The target is a Thermoanaerobacteraceae protein of the endonuclease/exonuclease/phosphatase family, possibly a single domain of it. The site is built mostly from loops and mixes acidic side chains with polar and hydrophobic ones.

Target sequence: MILTIMTYNIHGGKDIDDNLTIYGISNFIKQSKADVIGLQEVDTYLGRSYFLNEIKYLAKRLKMYYAFGPNIKIGLGSFGNGILSRYPIVKKNNYHLTSTGERRGVLSVLIELDSYRKIWFLTTHLGLNSKERVIQSQEILKIIKRLDYPVILTGDFNETPENEAYSIINHVLVDGAFSANSDYYSYLDGDEPVRIDYIMHSKDISVESIKAVDCNLSDHFPVIASVRCNFD

The binder is a 119-residue nanobody that starts as: QVQLQESGGGLVQAGGSLRLSCAASGYLSRFALIAWYRQAPGKEREFVAAIYRLGKTKYADSVKGRFTISRDNAKNTVYLQMNSLKPEDTAVYYCAAQRRDSLSGYDYWGQGTQVTVSS

Predicted complex (target, then binder):
Amino acid sequence: MILTIMTYNIHGGKDIDDNLTIYGISNFIKQSKADVIGLQEVDTYLGRSYFLNEIKYLAKRLKMYYAFGPNIKIGLGSFGNGILSRYPIVKKNNYHLTSTGERRGVLSVLIELDSYRKIWFLTTHLGLNSKERVIQSQEILKIIKRLDYPVILTGDFNETPENEAYSIINHVLVDGAFSANSDYYSYLDGDEPVRIDYIMHSKDISVESIKAVDCNLSDHFPVIASVRCNFD
Amino acid sequence: QVQLQESGGGLVQAGGSLRLSCAASGYLSRFALIAWYRQAPGKEREFVAAIYRLGKTKYADSVKGRFTISRDNAKNTVYLQMNSLKPEDTAVYYCAAQRRDSLSGYDYWGQGTQVTVSS
Repeated sequence: MILTIMTYNIHGGKDIDDNLTIYGISNFIKQSKADVIGLQEVDTYLGRSYFLNEIKYLAKRLKMYYAFGPNIKIGLGSFGNGILSRYPIVKKNNYHLTSTGERRGVLSVLIELDSYRKIWFLTTHLGLNSKERVIQSQEILKIIKRLDYPVILTGDFNETPENEAYSIINHVLVDGAFSANSDYYSYLDGDEPVRIDYIMHSKDISVESIKAVDCNLSDHFPVIASVRCNFD
Repeated sequence: QVQLQESGGGLVQAGGSLRLSCAASGYLSRFALIAWYRQAPGKEREFVAAIYRLGKTKYADSVKGRFTISRDNAKNTVYLQMNSLKPEDTAVYYCAAQRRDSLSGYDYWGQGTQVTVSS
């Protein structure tokens, strides 16, 4: 069974002049034919995004199931991770990770592909401090260790493959870039292209293709993969 | 709306040290970079140092090896450690931040803090 997977840090999307970014993001996701999407920097009722409930807006336009993992409350609004799925979400957990500044989390959903086949899909946004990311990666692995179906972990790790938190996760999960024998950049740090957004998977999943797309809708590029889930 | 507030300026003798602070009213993760600029009387504002979102730093040649930019994301504060100060470092020092989706320039500026280096 082949699924199109996306991870996308959408940057809460909204400066005052760019209300069209969330609309453009919905059109891009629709055209990509993605089946399951992990989103980071999702706003609900925050002023910078004109008080929009972004995950609900996207889900409605795309006719998808959704989950939202709030990590930070700001007044009546919040900021966190989201998941969109063409398939029903049958379990949902948002785990807050050990953080020293902006609170981070991992959003975990069990997706029912059909009567017999399920996958765990997770999305995260790791911290900006390397010590913090190491702890967060260890906490994510403890959660993944308990999961009883094929696992896909997506998100913005805020670090490149040369760093320690990546290595901790990659000891257990396979990097889709290596699985597909393909590489990409997902963010410009100043003028330096870097890979900090990942689709990682358990060994019972294979990745047929992976790429980042420069669609000019966020300061991150969405990363899209075609994955094959092997069920008995 | 983001506010930036500098502190830590003052009078110091040549060869001395100062640490400037730039406190932001929101999370530093909102910015692509935070930088220090300085302006001496009658001169144009000039770049001093920057720290990018993922931690990379850049320095003007005139301060390289003497100044260190750093940050504390938990306190939403950026620092400029200034060592081996020279009279030529006398200026008003400004903290500036560029939003992650900004095409160019800096979206927020602090009011500045005076640094005076006497010989």

All structures and effects on binding described here are computed predictions, not laboratory measurements. Numbering runs sequentially along each chain, and residues belong to the binder unless marked as the target's. Each step mutates the reference, meaning the best design so far.

## Step 1: CDR1 and CDR3

What does Tyr27Lys + Arg99His + Asp101His do? It brings a large predicted loss. Tyr27 rests against target Ile72 and Glu102 in the reference, while the other two hardly engage. The variant cannot be placed reliably, so the missing ring is only a plausible cause.

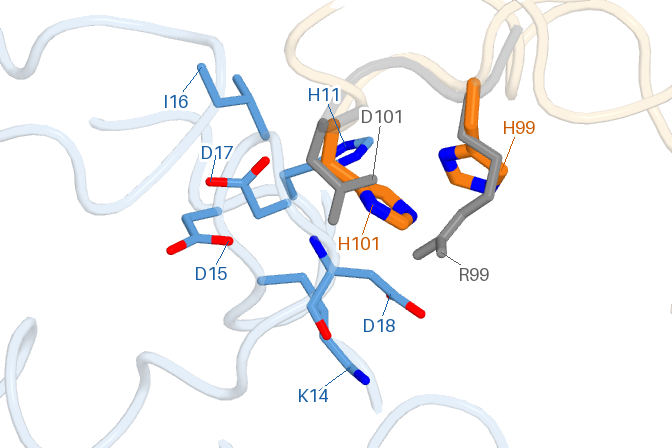
Asp101His and Arg99His near target His11, Asp15 and Ile16, with old side chains gray, new ones orange and target residues blue. In every panel, a dashed line is a polar contact in that particular model; the text follows the consensus of the predictions, so the two can differ.

## Step 2: Positions 53 and 102

How does Arg53Leu + Ser102Ala fare? Predicted binding is much stronger, and this becomes the reference. Arg53 formed a salt bridge with target Glu41 and a hydrogen bond with target Asn158. Leucine gives up both, keeping only the contact with target Leu128, while position 102 stays unengaged. A hydrophobic side chain may suit this spot better than a charge that is costly to bury, though neither mutation is tested alone.

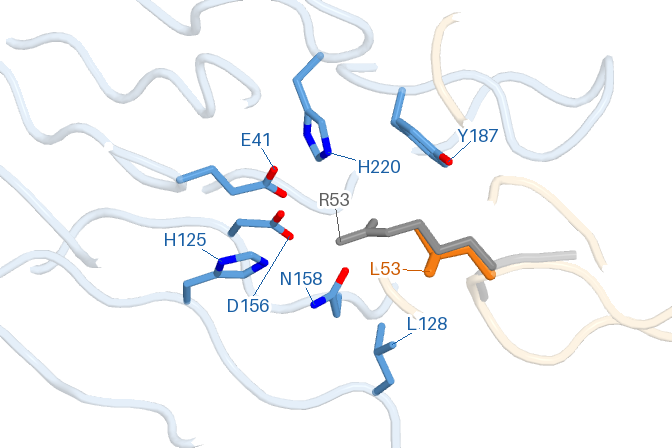
Arg53Leu among target Glu41, Leu128, Asn158 and Tyr187.

## Step 3: Positions 54, 101 and 102

What follows from Leu54Asp + Asp101Phe + Ala102Lys? The result is a far poorer predicted binder, with no dependable pose. Leu54 nestles among target Asn158, Tyr187, Asp189 and Ile196 in the reference, and Asp101 meets target His11 and Ile16. Aspartate at 54 would replace hydrophobic packing with a charge beside another acid, which may contribute.

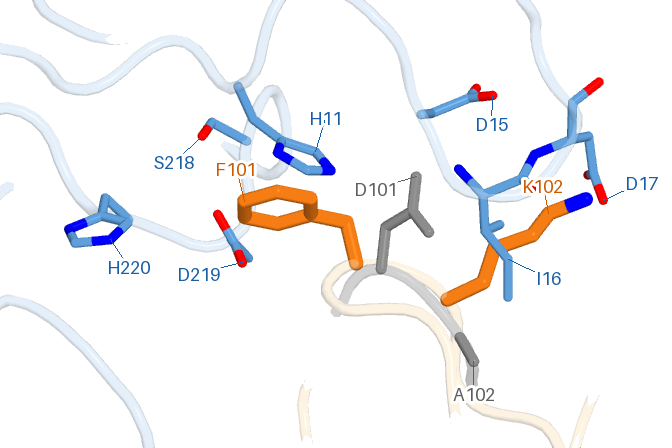
Asp101Phe and Ala102Lys, overlaid on the reference pose, near target His11, Ile16 and Asp219.

## Step 4: Small side chains

What happens with Ser29Thr + Arg99Gly + Ala102Ser? The modelled interaction gets much weaker, and the binder's placement is uncertain. In the reference, Ser29 hydrogen-bonds to target Glu102 and Arg99 grazes target Asp15 and Ile16. Threonine might crowd that bond, or glycine might loosen CDR3.

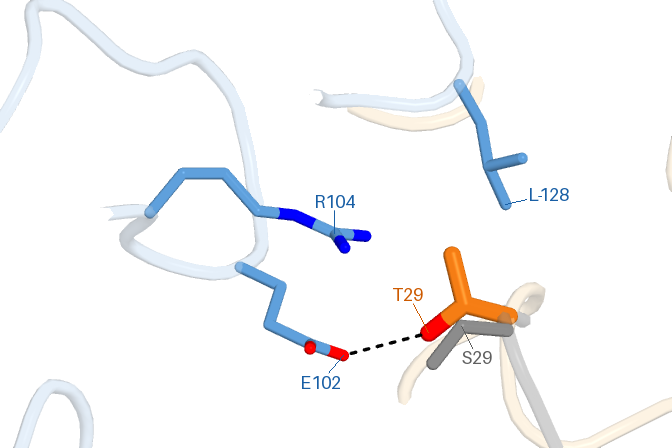
Ser29Thr beside target Glu102, Arg104 and Leu128.

## Step 5: Positions 100 and 103

How does Arg100Thr + Leu103Asn compare? It is far inferior by the score. Threonine still touches target His11 and Asp219 and bonds to the backbone of target Ile16, but arginine's salt bridges to target Glu41 and Asp219 disappear. Position 103 remains unengaged. The binder shifts and CDR1 loses target Glu102, suggesting that Arg100 anchors the pose.

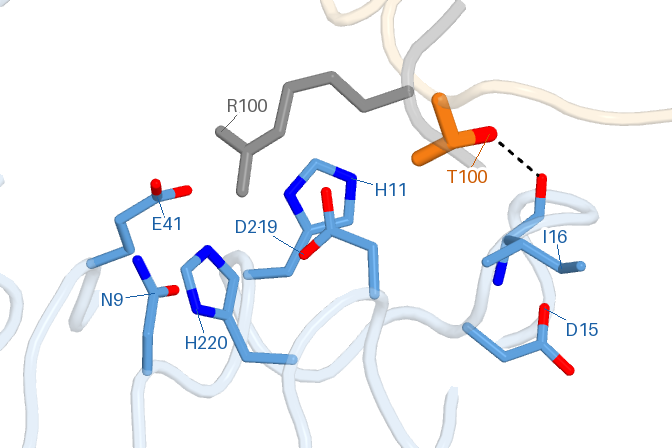
Arg100Thr with target His11, Ile16, Glu41 and Asp219.

## Step 6: CDR1 and CDR2

What comes of Ser29Lys + Tyr52Asn + Leu54Asn? Predicted binding is much weaker, and no trustworthy pose emerges. The mutations replace the serine that bonds to target Glu102, the ring lying on target Gly190 and the leucine against target Tyr187 and Ile196. Small polar asparagines probably cannot supply the same packing.

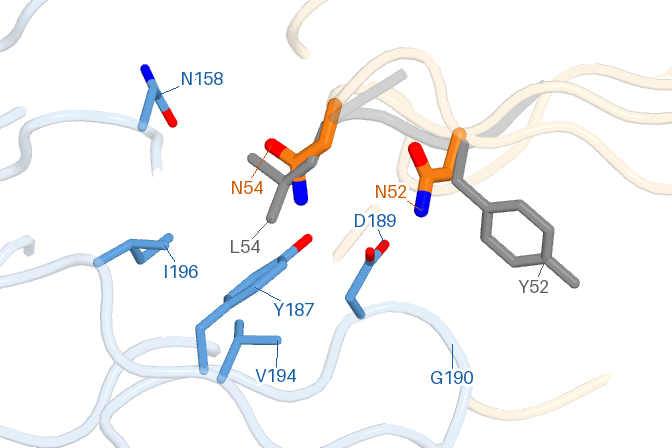
Leu54Asn and Tyr52Asn, overlaid on the reference pose, near target Tyr187, Gly190 and Ile196.

## Step 7: Exchanging aromatic rings

Where does Tyr27Leu + Tyr52Ile + Arg99Phe lead? It leads to a large predicted loss. The reference tyrosines cover target Ile72, Glu102 and Gly190, and branched side chains may fit there less well than flat rings. Without a reliable pose, the cause stays open.

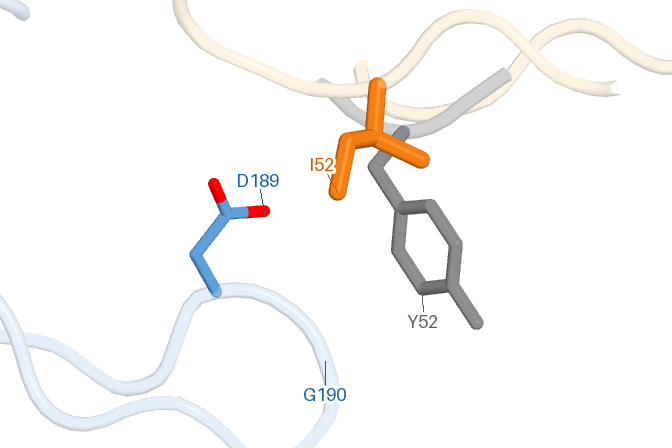
Tyr52Ile beside target Asp189 and Gly190.

## Step 8: Hydrophobic bulk in CDR3

What is the effect of Ala102Val + Leu103Phe? The variant is a much poorer predicted binder. Neither position had a stable contact before; now Val102 makes a backbone hydrogen bond with target Ile16, and Phe103 leans on the same residue. These added contacts do not explain the loss.

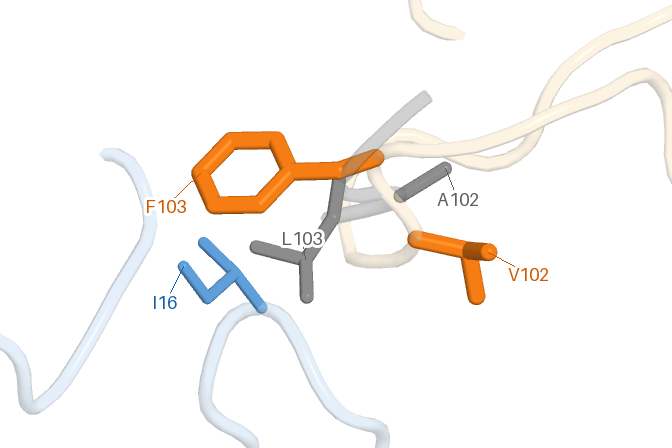
Leu103Phe and Ala102Val next to target Ile16.

## Step 9: Positions 56 and 101

How does Lys56Arg + Asp101Ser turn out? It gives a predicted gain and becomes the reference. Lys56 paired with target Glu192. Arginine rests against that residue, keeps the bond to the backbone of target Asp189, and forms salt bridges with target Asp189 and Asp191.

Ser101 trades aspartate's packing on target His11 and Ile16 for hydrogen bonds with target Asp18 and the backbone of target Asp17. Both mutations plausibly suit acidic loops, one by reaching several carboxylates and the other by removing a negative charge, but their shares cannot be separated.

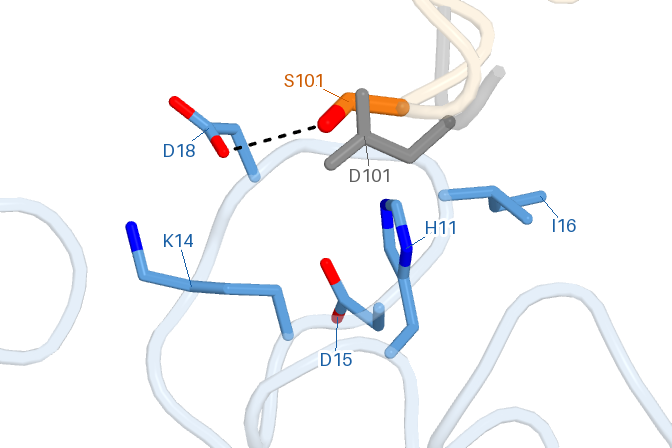
Asp101Ser near target His11, Asp15, Ile16 and Asp18.

## Step 10: Positions 56, 100 and 103

What does Arg56His + Arg100Ser + Leu103Phe change? The modelled interaction becomes far weaker, with no convincing placement. The two arginines reach target Asp189, Asp191, Glu41 and Asp219 in the reference, so lost charge pairing is a likely reason. Replacing Leu103, which touches target Asp17, may also matter.

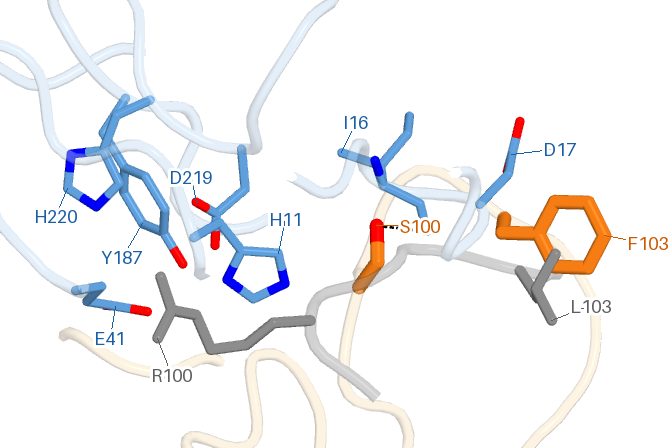
Arg100Ser and Leu103Phe with target His11, Asp17, Glu41 and Asp219.

## Step 11: Positions 27, 29 and 53

How does Tyr27Asn + Ser29Val + Leu53Phe perform? By the score it is far inferior. Positions 27 and 29 let go of target Ile72 and Glu102, and the binder shifts. Phe53 keeps target Leu128 and picks up target Asn158 and Tyr187, but Leu54 loses those same two, so the ring may be displacing its neighbour.

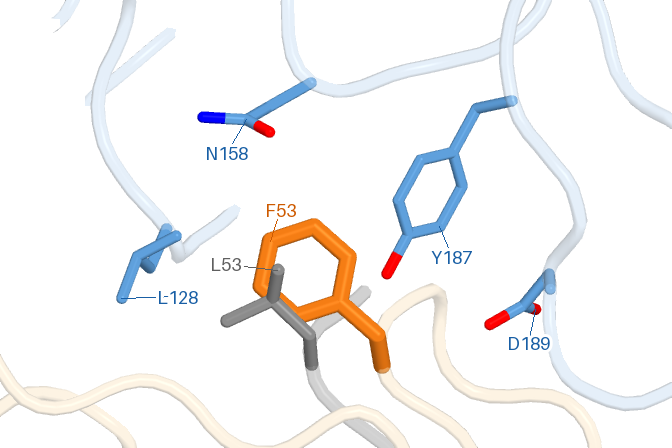
Leu53Phe among target Leu128, Asn158, Tyr187 and Asp189.

## Step 12: Along CDR3

What results from Gln98Arg + Leu103Pro + Tyr106Asp? Predicted binding is stronger, and all three are carried forward. Positions 98 and 106 make no lasting contact before or after. Proline only brushes target Asp17 and Asp18, where leucine packed against the former, and Ser101 gains a hydrogen bond to target His11. The direct contacts explain little; a change in loop shape is one possibility.

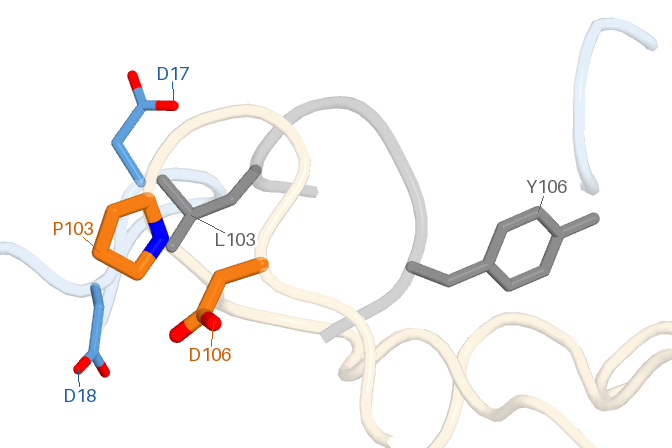
Leu103Pro and Tyr106Asp with target Asp17 and Asp18.

## Step 13: Branched side chains

What about Tyr27Leu + Leu53Ile? This is a poorer predicted binder. Isoleucine preserves leucine's contacts with target Leu128 and Tyr187, whereas Leu27 loses target Ile72 and scarcely reaches target Glu102. That points toward the missing tyrosine without isolating it.

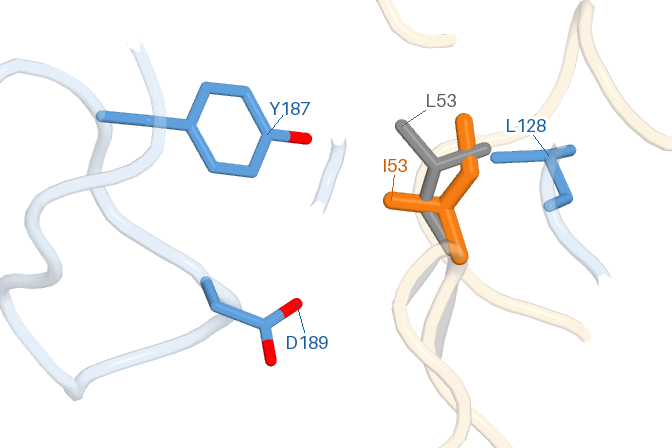
Leu53Ile beside target Leu128, Tyr187 and Asp189.

## Step 14: Positions 100 and 102

How does Arg100Lys + Ala102Tyr do? The predicted loss is large. Lysine pairs with target Asp17, abandoning arginine's contacts with target His11, Glu41 and Asp219. Tyr102 lacks alanine's backbone bond to target Ile16, and Ser101 loses its bonds to target His11 and Asp18. Charge alone may be insufficient at 100, or tyrosine may push the loop aside.

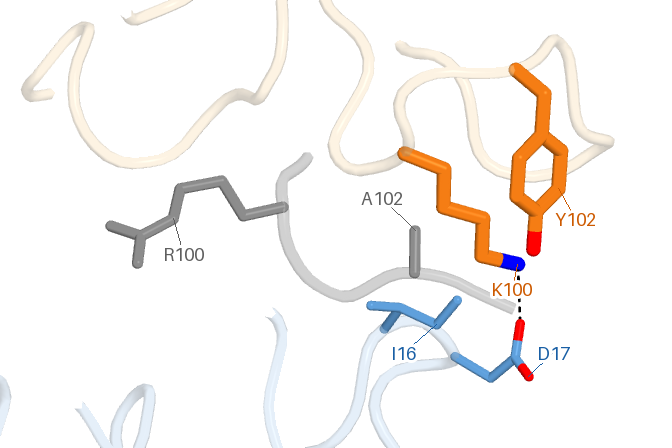
Arg100Lys and Ala102Tyr near target Ile16 and Asp17, with the reference overlaid on the variant's pose.

## Step 15: Within CDR2

What does Tyr52Lys + Arg56Pro bring? Predicted binding is far weaker, and the pose is unresolved. In the reference, Tyr52 and Arg56 together grip the target loop from Asp189 to Glu192. Proline cannot form salt bridges and may distort CDR2, while lysine lacks tyrosine's flat surface.

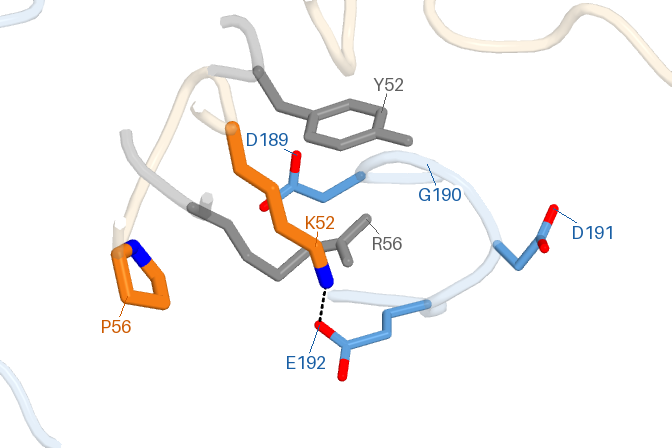
Arg56Pro and Tyr52Lys beside target Asp189, Gly190, Asp191 and Glu192.

## Step 16: Neighbouring arginines

How does Arg99Tyr + Arg100Glu come out? The modelled interaction gets much weaker, leaving no credible pose. In the reference, Arg99 pairs with target Asp18, and Arg100 with target Glu41 and Asp219. Both positive charges go, and glutamate would probably be repelled by those acids.

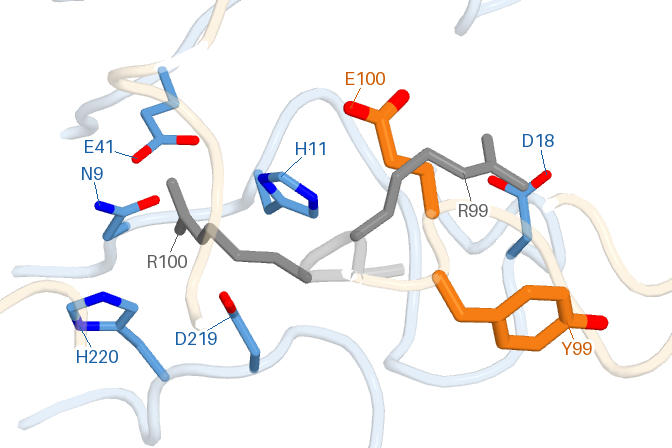
Arg100Glu and Arg99Tyr, overlaid on the reference pose, near target Asp18, Glu41 and Asp219.

## What the target wants

The best design comes from step 12 and is a far better predicted binder than the start. It carries Arg53Leu + Lys56Arg + Gln98Arg + Asp101Ser + Ser102Ala + Leu103Pro + Tyr106Asp, and its interface is modelled with confidence.

Final sequence: QVQLQESGGGLVQAGGSLRLSCAASGYLSRFALIAWYRQAPGKEREFVAAIYLLGRTKYADSVKGRFTISRDNAKNTVYLQMNSLKPEDTAVYYCAARRRSAPSGDDYWGQGTQVTVSS

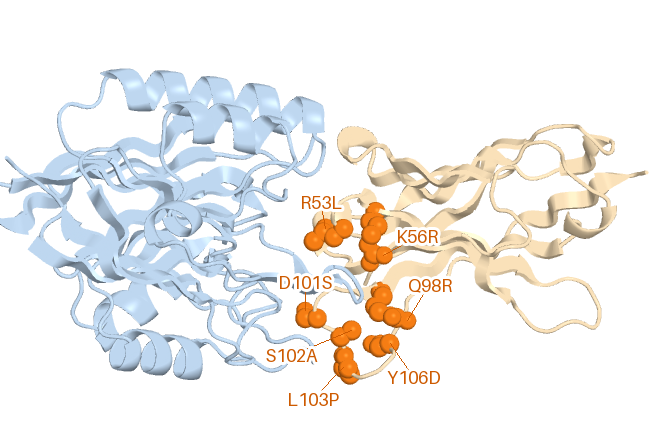
The final complex, with the target pale blue, the binder pale orange and side chains that differ from the start as orange spheres.

The predictions favor arginine facing the acidic clusters: Arg100 at target Glu41 and Asp219, and Arg56 at target Asp189, Asp191 and Glu192. Arg99 and Lys58 add salt bridges to target Asp18 and Asp191, respectively.

They also favor leucines at 53 and 54 against the patch formed by target Leu128, Tyr187 and Ile196, with Tyr52 over target Gly190. In CDR1, Tyr27 and Ser29 hold the edge at target Ile72 and Glu102. Small residues at 101 and 102 appear to let CDR3 hydrogen-bond along target Ile16 to Asp18.

Because mutations always come in groups, these preferences are inferences. The predictions argue against replacing Arg100, even with lysine, removing the tyrosines at 27 or 52, making 54 polar, or adding bulk at 102 and 103, even when it creates new contacts.